The target is dihydrofolate reductase from Bacillaceae, the enzyme that reduces dihydrofolate to tetrahydrofolate. The site spans helices and loops, mixing hydrophobic patches with charged side chains, most of them basic.

Target sequence: MIAAIVAMSEGNVIGIHNDLPWHLPQELKYFKQITTGHTIIMGRKTYESIGRPLPNRKNVVVTRQPDYAVEGVTVINNLEEYLNEHKEEVLFVIGGAELFKMAFPYFDTLYITEIHHHFEGDTFFPEFNRNEWIIKSRSEEQIDEKSKIKFTYFVYKKLLTS

Starting minibinder, 68 residues: SKARALEYVEQAANADPDEAPDIFRRIYEELGRPITPEEMRRMAAIYDRYRGDPERLKRELERFLFGQ

Predicted complex (target, then binder):
Amino acid sequence: MIAAIVAMSEGNVIGIHNDLPWHLPQELKYFKQITTGHTIIMGRKTYESIGRPLPNRKNVVVTRQPDYAVEGVTVINNLEEYLNEHKEEVLFVIGGAELFKMAFPYFDTLYITEIHHHFEGDTFFPEFNRNEWIIKSRSEEQIDEKSKIKFTYFVYKKLLTS
Amino acid sequence: SKARALEYVEQAANADPDEAPDIFRRIYEELGRPITPEEMRRMAAIYDRYRGDPERLKRELERFLFGQ
Repeated sequence: MIAAIVAMSEGNVIGIHNDLPWHLPQELKYFKQITTGHTIIMGRKTYESIGRPLPNRKNVVVTRQPDYAVEGVTVINNLEEYLNEHKEEVLFVIGGAELFKMAFPYFDTLYITEIHHHFEGDTFFPEFNRNEWIIKSRSEEQIDEKSKIKFTYFVYKKLLTS
Repeated sequence: SKARALEYVEQAANADPDEAPDIFRRIYEELGRPITPEEMRRMAAIYDRYRGDPERLKRELERFLFGQ
């Protein structure tokens, strides 16, 4: 399985000024539940926004910097080659926007948290043809206790996987 | 405010590793500036070193943020 996992607000907003516009602890717990035991793949800026490898997951960072090395992290410079060599594994691309765009042709599954709120943003999840995807699952609407922001977990599967 | 930032330091000291980076960002928002990648790395290193001792972790985070 090659999947995106992402939270986005209205207008496909995923970030502003290299940061998230929201604070949703329950959504982070969902992210942990889905990705634990598997591989997470991210760009260098996304890794640096976390500041350390996330535990109980294989952490893969995509960068073309030849000297980039981090203890506990697998560093690669060719996303396509990695995806092809590891297609029997469960792979989650977790951002940023450029990496989602590069990986998008390879996704068979999309884990999308839809945040039902308007946020200003400068970074967006790629637009995609929704006719090529079906809703495999949709959670009940969640509410963040502190902010009262509502959000829903979706899992999309690609209609034509082969 | 510093008082609100200290509340988030206590939350960070008791947080799960997946939550900790988000709480660190909120600490810096309360201090009126964005966290830098270097500050994130250093906060995360302190977190990893002391996460088994929340009271020690709280003091070490406070020392990094406000000490020296």

All structures here, and all verdicts on whether a substitution helps or hurts binding, are computed rather than measured. Each design is made from, and compared with, the best one so far, the incumbent.

Per the model, Asp18→Arg with Asp22→Phe probably lowers affinity sharply. In the starting binder, loop residue Asp18 forms a salt bridge with target Arg57 and lies against target Lys32, while Asp22 on helix 2 hydrogen-bonds to target His23. The variant cannot be placed reliably. An arginine between two positive side chains is a plausible cause, though the bulky phenylalanine may contribute.

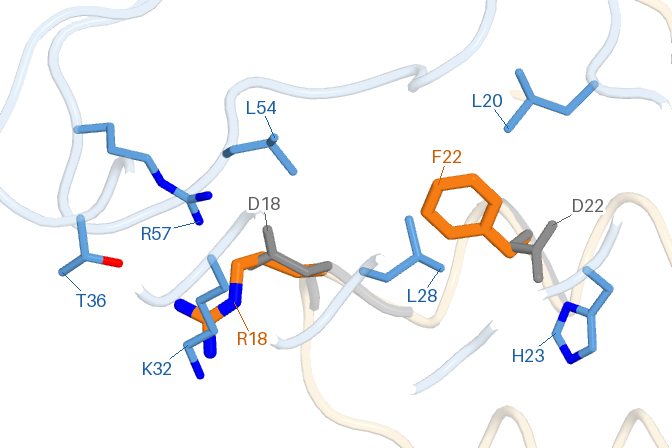
Asp18→Arg and Asp22→Phe laid onto the earlier pose, with old side chains gray, new ones orange and target residues, including His23, Lys32 and Arg57, blue. Dashes in these pictures mark polar contacts in a single prediction; the text counts only contacts that most of the models share.

One would expect the Arg26→Met, Glu29→Arg variant to bind more tightly than the incumbent. Both positions are on helix 2. Met26 gives up a hydrogen bond to target His23 but still rests against it, and no longer puts a positive charge near target Lys146. Arg29 turns a like-charge pairing with target Asp19 into a salt bridge and hydrogen-bonds to the backbone of target Leu20. Better charge matching likely explains the gain, and both substitutions carry forward.

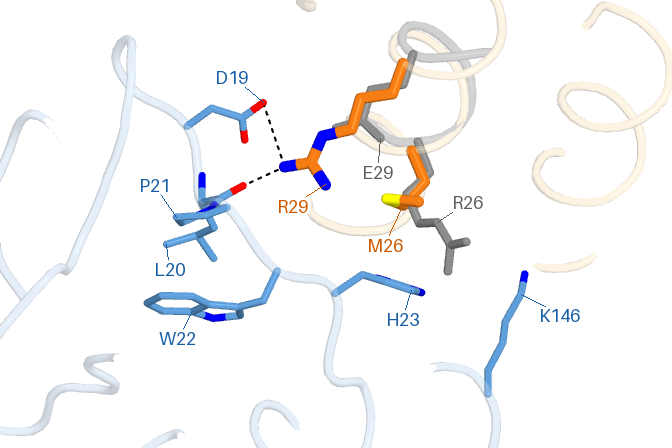
Arg26→Met and Glu29→Arg with target Asp19, Leu20, His23 and Lys146.

The Asp18→Glu, Met40→Ala mutant is predicted to bind less avidly than the incumbent. Glu18 keeps the contacts with target Lys32 and Arg57. On helix 3, however, Ala40 only grazes target Ser49 and Ile50, which methionine covers, and binder Arg25 shifts its hydrogen bonding from the target backbone at Ser49 to Leu20 and Trp22. Lost packing is the natural suspect, but the substitutions are not separated.

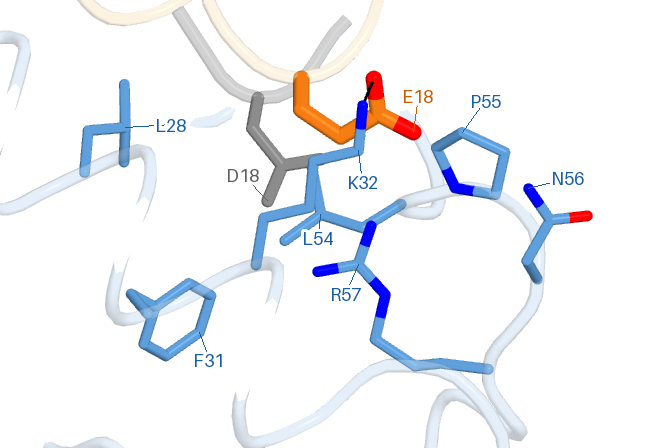
Asp18→Glu with target Lys32, Leu54 and Arg57.

For the Tyr47→His variant, the predicted affinity improves. Tyrosine at this helix 3 position makes no lasting contact with the target, whereas histidine hydrogen-bonds to target Arg52, perhaps because its smaller ring puts an acceptor in a suitable place. Binder Pro17 also comes against that arginine, while Arg29 loses its hydrogen bond to the target backbone. His47 joins the incumbent.

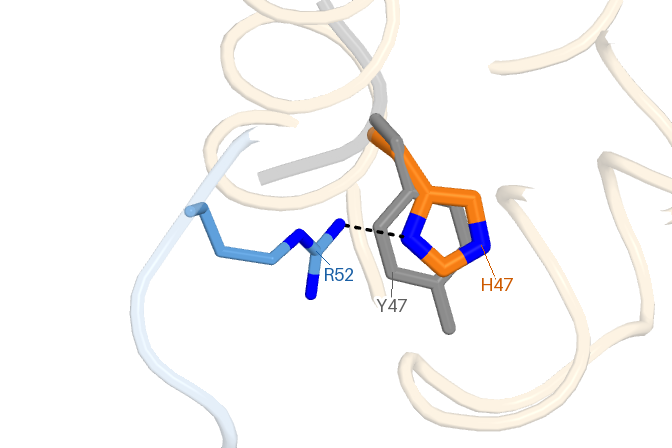
Tyr47→His with target Arg52.

Per the model, Asp48→Ala probably lowers affinity. Alanine, also on helix 3, still touches target Arg52, but the salt bridge is gone, as is the hydrogen bond from binder His47. This suggests that the carboxylate both attracts the arginine and positions it for the histidine.

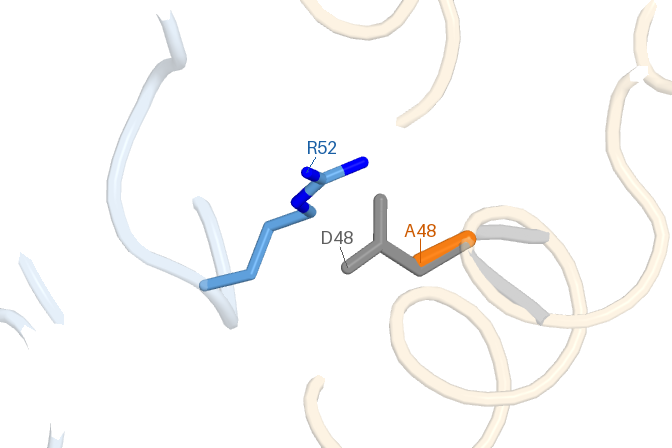
Asp48→Ala with target Arg52.

One would expect the Ala44→Glu variant to bind far more weakly than the incumbent. Ala44 sits where helix 3 meets target Gly51 and Arg52, and with glutamate no dependable complex emerges. An acid near an arginine sounds attractive, but there is probably too little room here for a long, charged side chain.

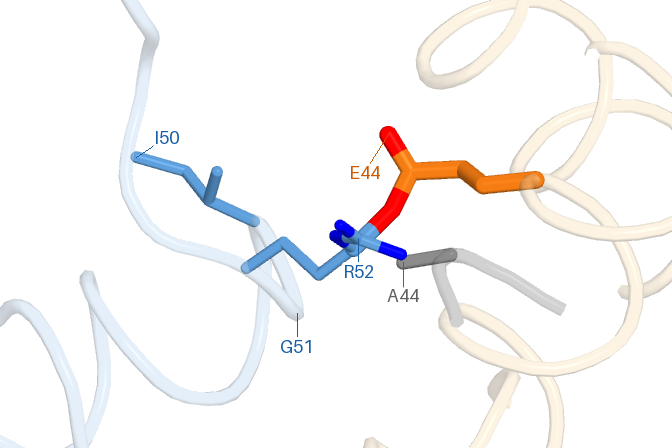
Ala44→Glu with target Ile50, Gly51 and Arg52.

By the same modelling, the Arg25→Leu mutant should bind much less avidly. From helix 2, Arg25 forms a salt bridge with target Asp19 and a hydrogen bond to the backbone of target Ser49. Leucine can make neither, and the model finds no convincing placement for the design. This spot seems to suit a polar side chain.

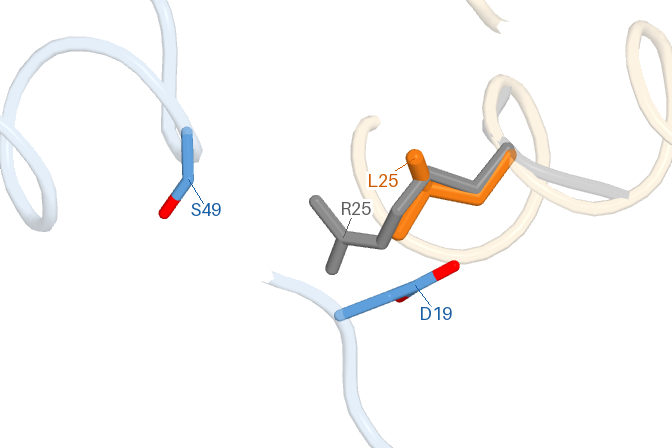
Arg25→Leu laid onto the earlier pose, with target Asp19 and Ser49.

For the Arg25→His, Ala44→Asp variant, the computed affinity declines steeply, and the binding geometry is again uncertain. Histidine is shorter than arginine and mostly neutral, so it is unlikely to keep the salt bridge to target Asp19, while aspartate brings charge and bulk up against target Gly51. Either could be responsible.

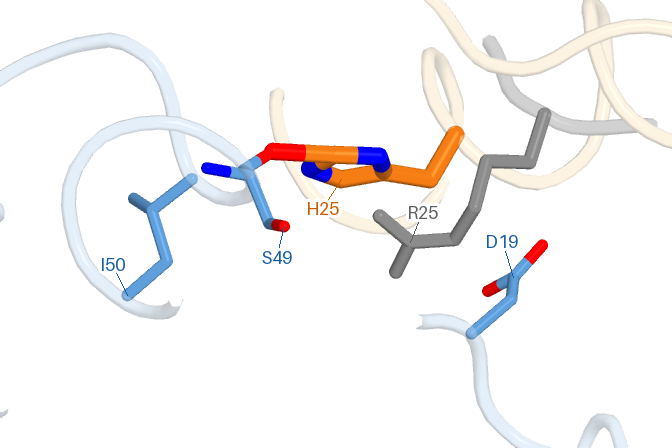
Arg25→His with target Asp19, Ser49 and Ile50.

Per the model, Asp18→Val with Asp22→Tyr probably reduces affinity. Val18 nestles against target Phe31, Lys32 and Leu54, and Tyr22 against target Leu20 and Leu28. That hydrophobic contact apparently does not repay the combined loss of the salt bridge to target Arg57 and the hydrogen bond to target His23.

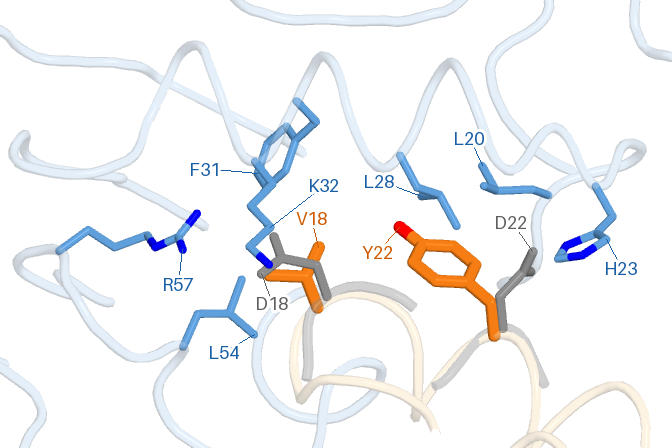
Asp18→Val and Asp22→Tyr with target Leu20, Leu28, Phe31, Leu54 and Arg57.

One would expect the Asp22→Val, Arg25→Asn variant to bind more tightly than the incumbent. Val22 loses the hydrogen bond to target His23 but stays against that residue and Leu28. Asn25 still touches target Asp19, without arginine's salt bridge or backbone hydrogen bond. Meanwhile, binder Glu19 gains a hydrogen bond to target His23 and contact with target Pro25. The pair may let helix 2 settle more favorably, though neither substitution can be credited alone. Both carry forward.

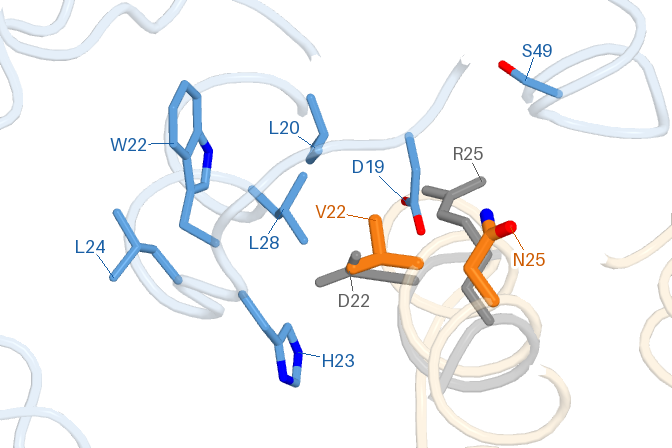
Asp22→Val and Arg25→Asn with target Asp19, His23, Leu28 and Ser49.

The Val22→Glu, Met26→Arg mutant is expected to bind less avidly than this new incumbent. Glu22 hydrogen-bonds to target His23, while binder Glu19 loses its hold on target His23 and Pro25, so the two acids may be competing for one partner. Arg26 also returns a positive charge to the vicinity of target Lys146.

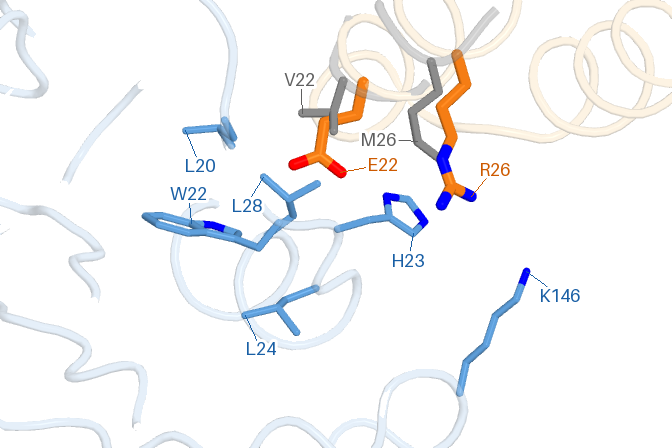
Val22→Glu and Met26→Arg with target His23, Leu28 and Lys146.

For the Pro17→Tyr, Glu19→Met variant, the modelled affinity falls sharply. In the loop, Tyr17 touches target Arg52 and Pro55, as proline does. Early in helix 2, Met19 stays against target Pro25 and Leu28 but loses the hydrogen bond to target His23, and binder Ile23 also parts from that histidine. Loosening this patch may account for some of the drop.

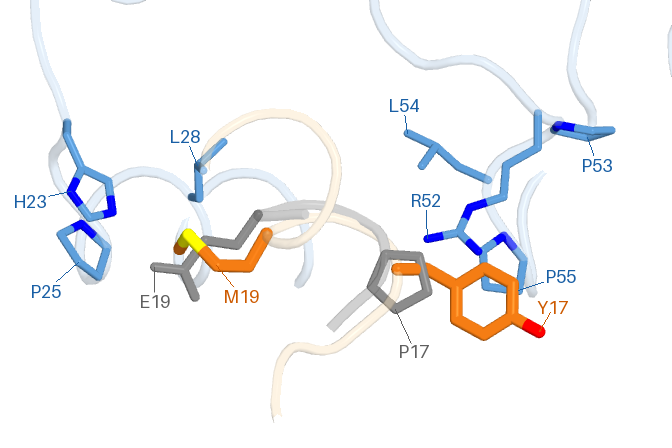
Pro17→Tyr and Glu19→Met with target His23, Pro25, Arg52 and Pro55.

Per the model, Pro17→Tyr alone probably lowers affinity. Tyrosine keeps both neighbors and even adds a backbone hydrogen bond to target Arg52, so the contacts do not explain the result. Proline's rigidity may help shape the loop. The loss is milder than in the preceding design, suggesting that Glu19→Met adds a cost there.

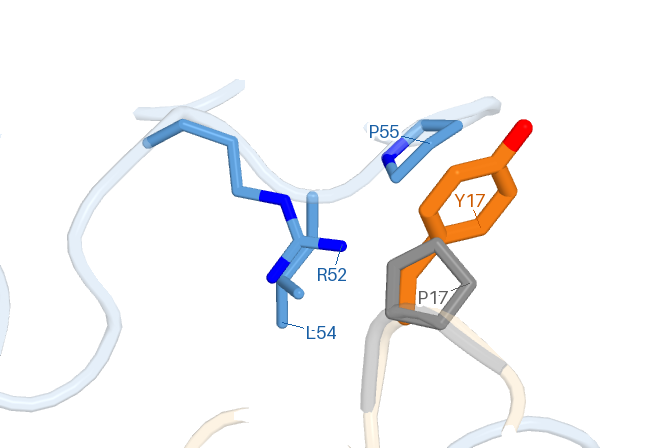
Pro17→Tyr with target Arg52, Leu54 and Pro55.

One would expect the Asp18→Ala, Glu19→Asp variant to bind far more weakly than the incumbent. Alanine cannot pair with target Arg57, and the shorter acid at binder position 19 may fall short of target His23. With no trustworthy structure for this complex, both explanations remain inferences.

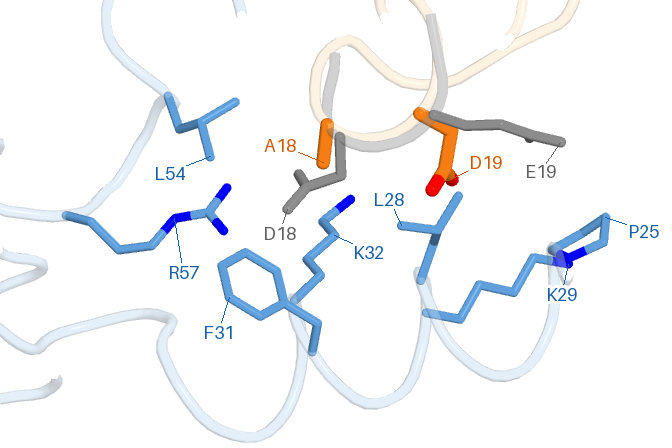
Asp18→Ala and Glu19→Asp laid onto the earlier pose, with target Pro25, Leu28, Lys32 and Arg57.

The Pro17→Asp mutant should, by prediction, bind less avidly than the incumbent. Asp17 keeps proline's contacts and gains a salt bridge to target Arg52, but binder Arg51 now lies close to that same positive charge. Since tyrosine also loses ground despite an added interaction, the shared problem may be a more flexible loop.

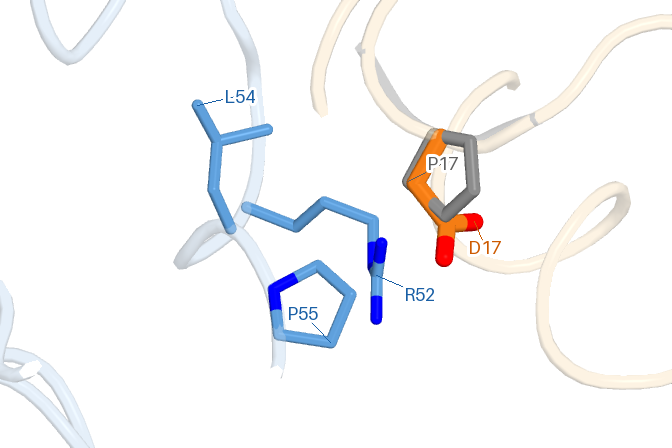
Pro17→Asp with target Arg52, Leu54 and Pro55.

For the Asp16→Ser, Asp48→Leu variant, the predicted affinity declines greatly, and no reliable binding mode is found. Loop residue Asp16 pairs with target Lys32, and Asp48 with target Arg52. Neutral replacements can sustain neither salt bridge. That fits the Asp48→Ala result, but leaves the share due to position 16 unknown.

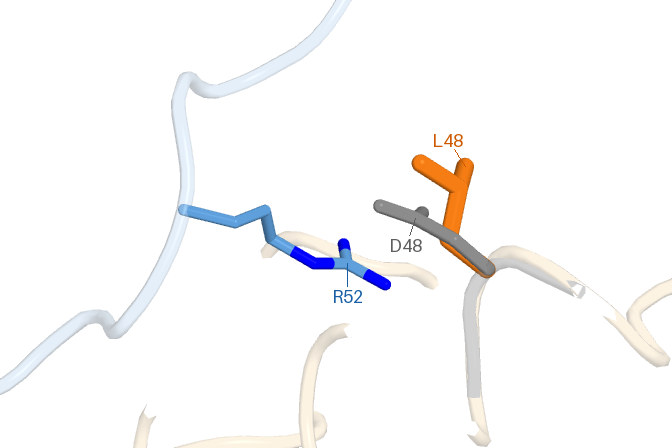
Asp48→Leu laid onto the earlier pose, with target Arg52.

The best design overall combines Asp22→Val, Arg25→Asn, Arg26→Met, Glu29→Arg and Tyr47→His. It is predicted to bind far better than the start, with a confidently modelled interface.

Final sequence: SKARALEYVEQAANADPDEAPVIFNMIYRELGRPITPEEMRRMAAIHDRYRGDPERLKRELERFLFGQ

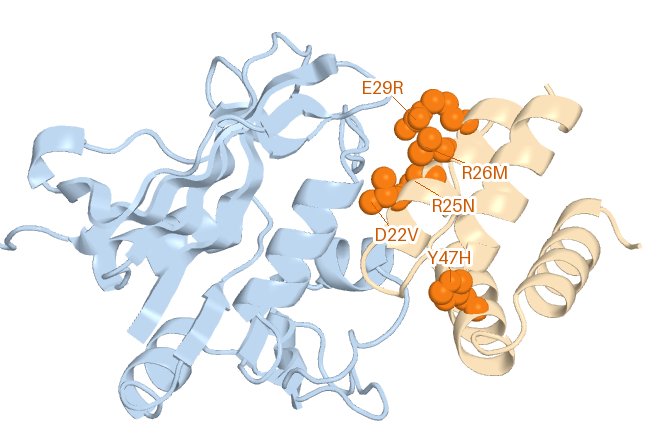
The whole final complex, with the target pale blue, the binder pale orange and side chains that differ from the start as orange spheres.

Taken together, the predictions favor a binder that answers the target's charges. Binder Asp16, Asp18 and Asp48 meet target Lys32, Arg57 and Arg52, respectively, with His47 adding a hydrogen bond to the last. Of these, only positions 47 and 48 are tested singly. On helix 2, the preferred pairing is a positive Arg29 facing target Asp19 with a neutral Met26 against target His23.

Around those charges, the models favor close fit: proline at binder position 17, a small alanine at 44, and probably a long hydrophobic side chain at 40. Glu19 reaches target His23 when accompanied by a compact Val22 and a polar Asn25, so position 25 need not be charged in that setting. The predictions argue against leucine at 25, acids at 44, replacing Pro17, placing like charges opposite each other, and trading the acids at 18 and 48 for hydrophobic side chains.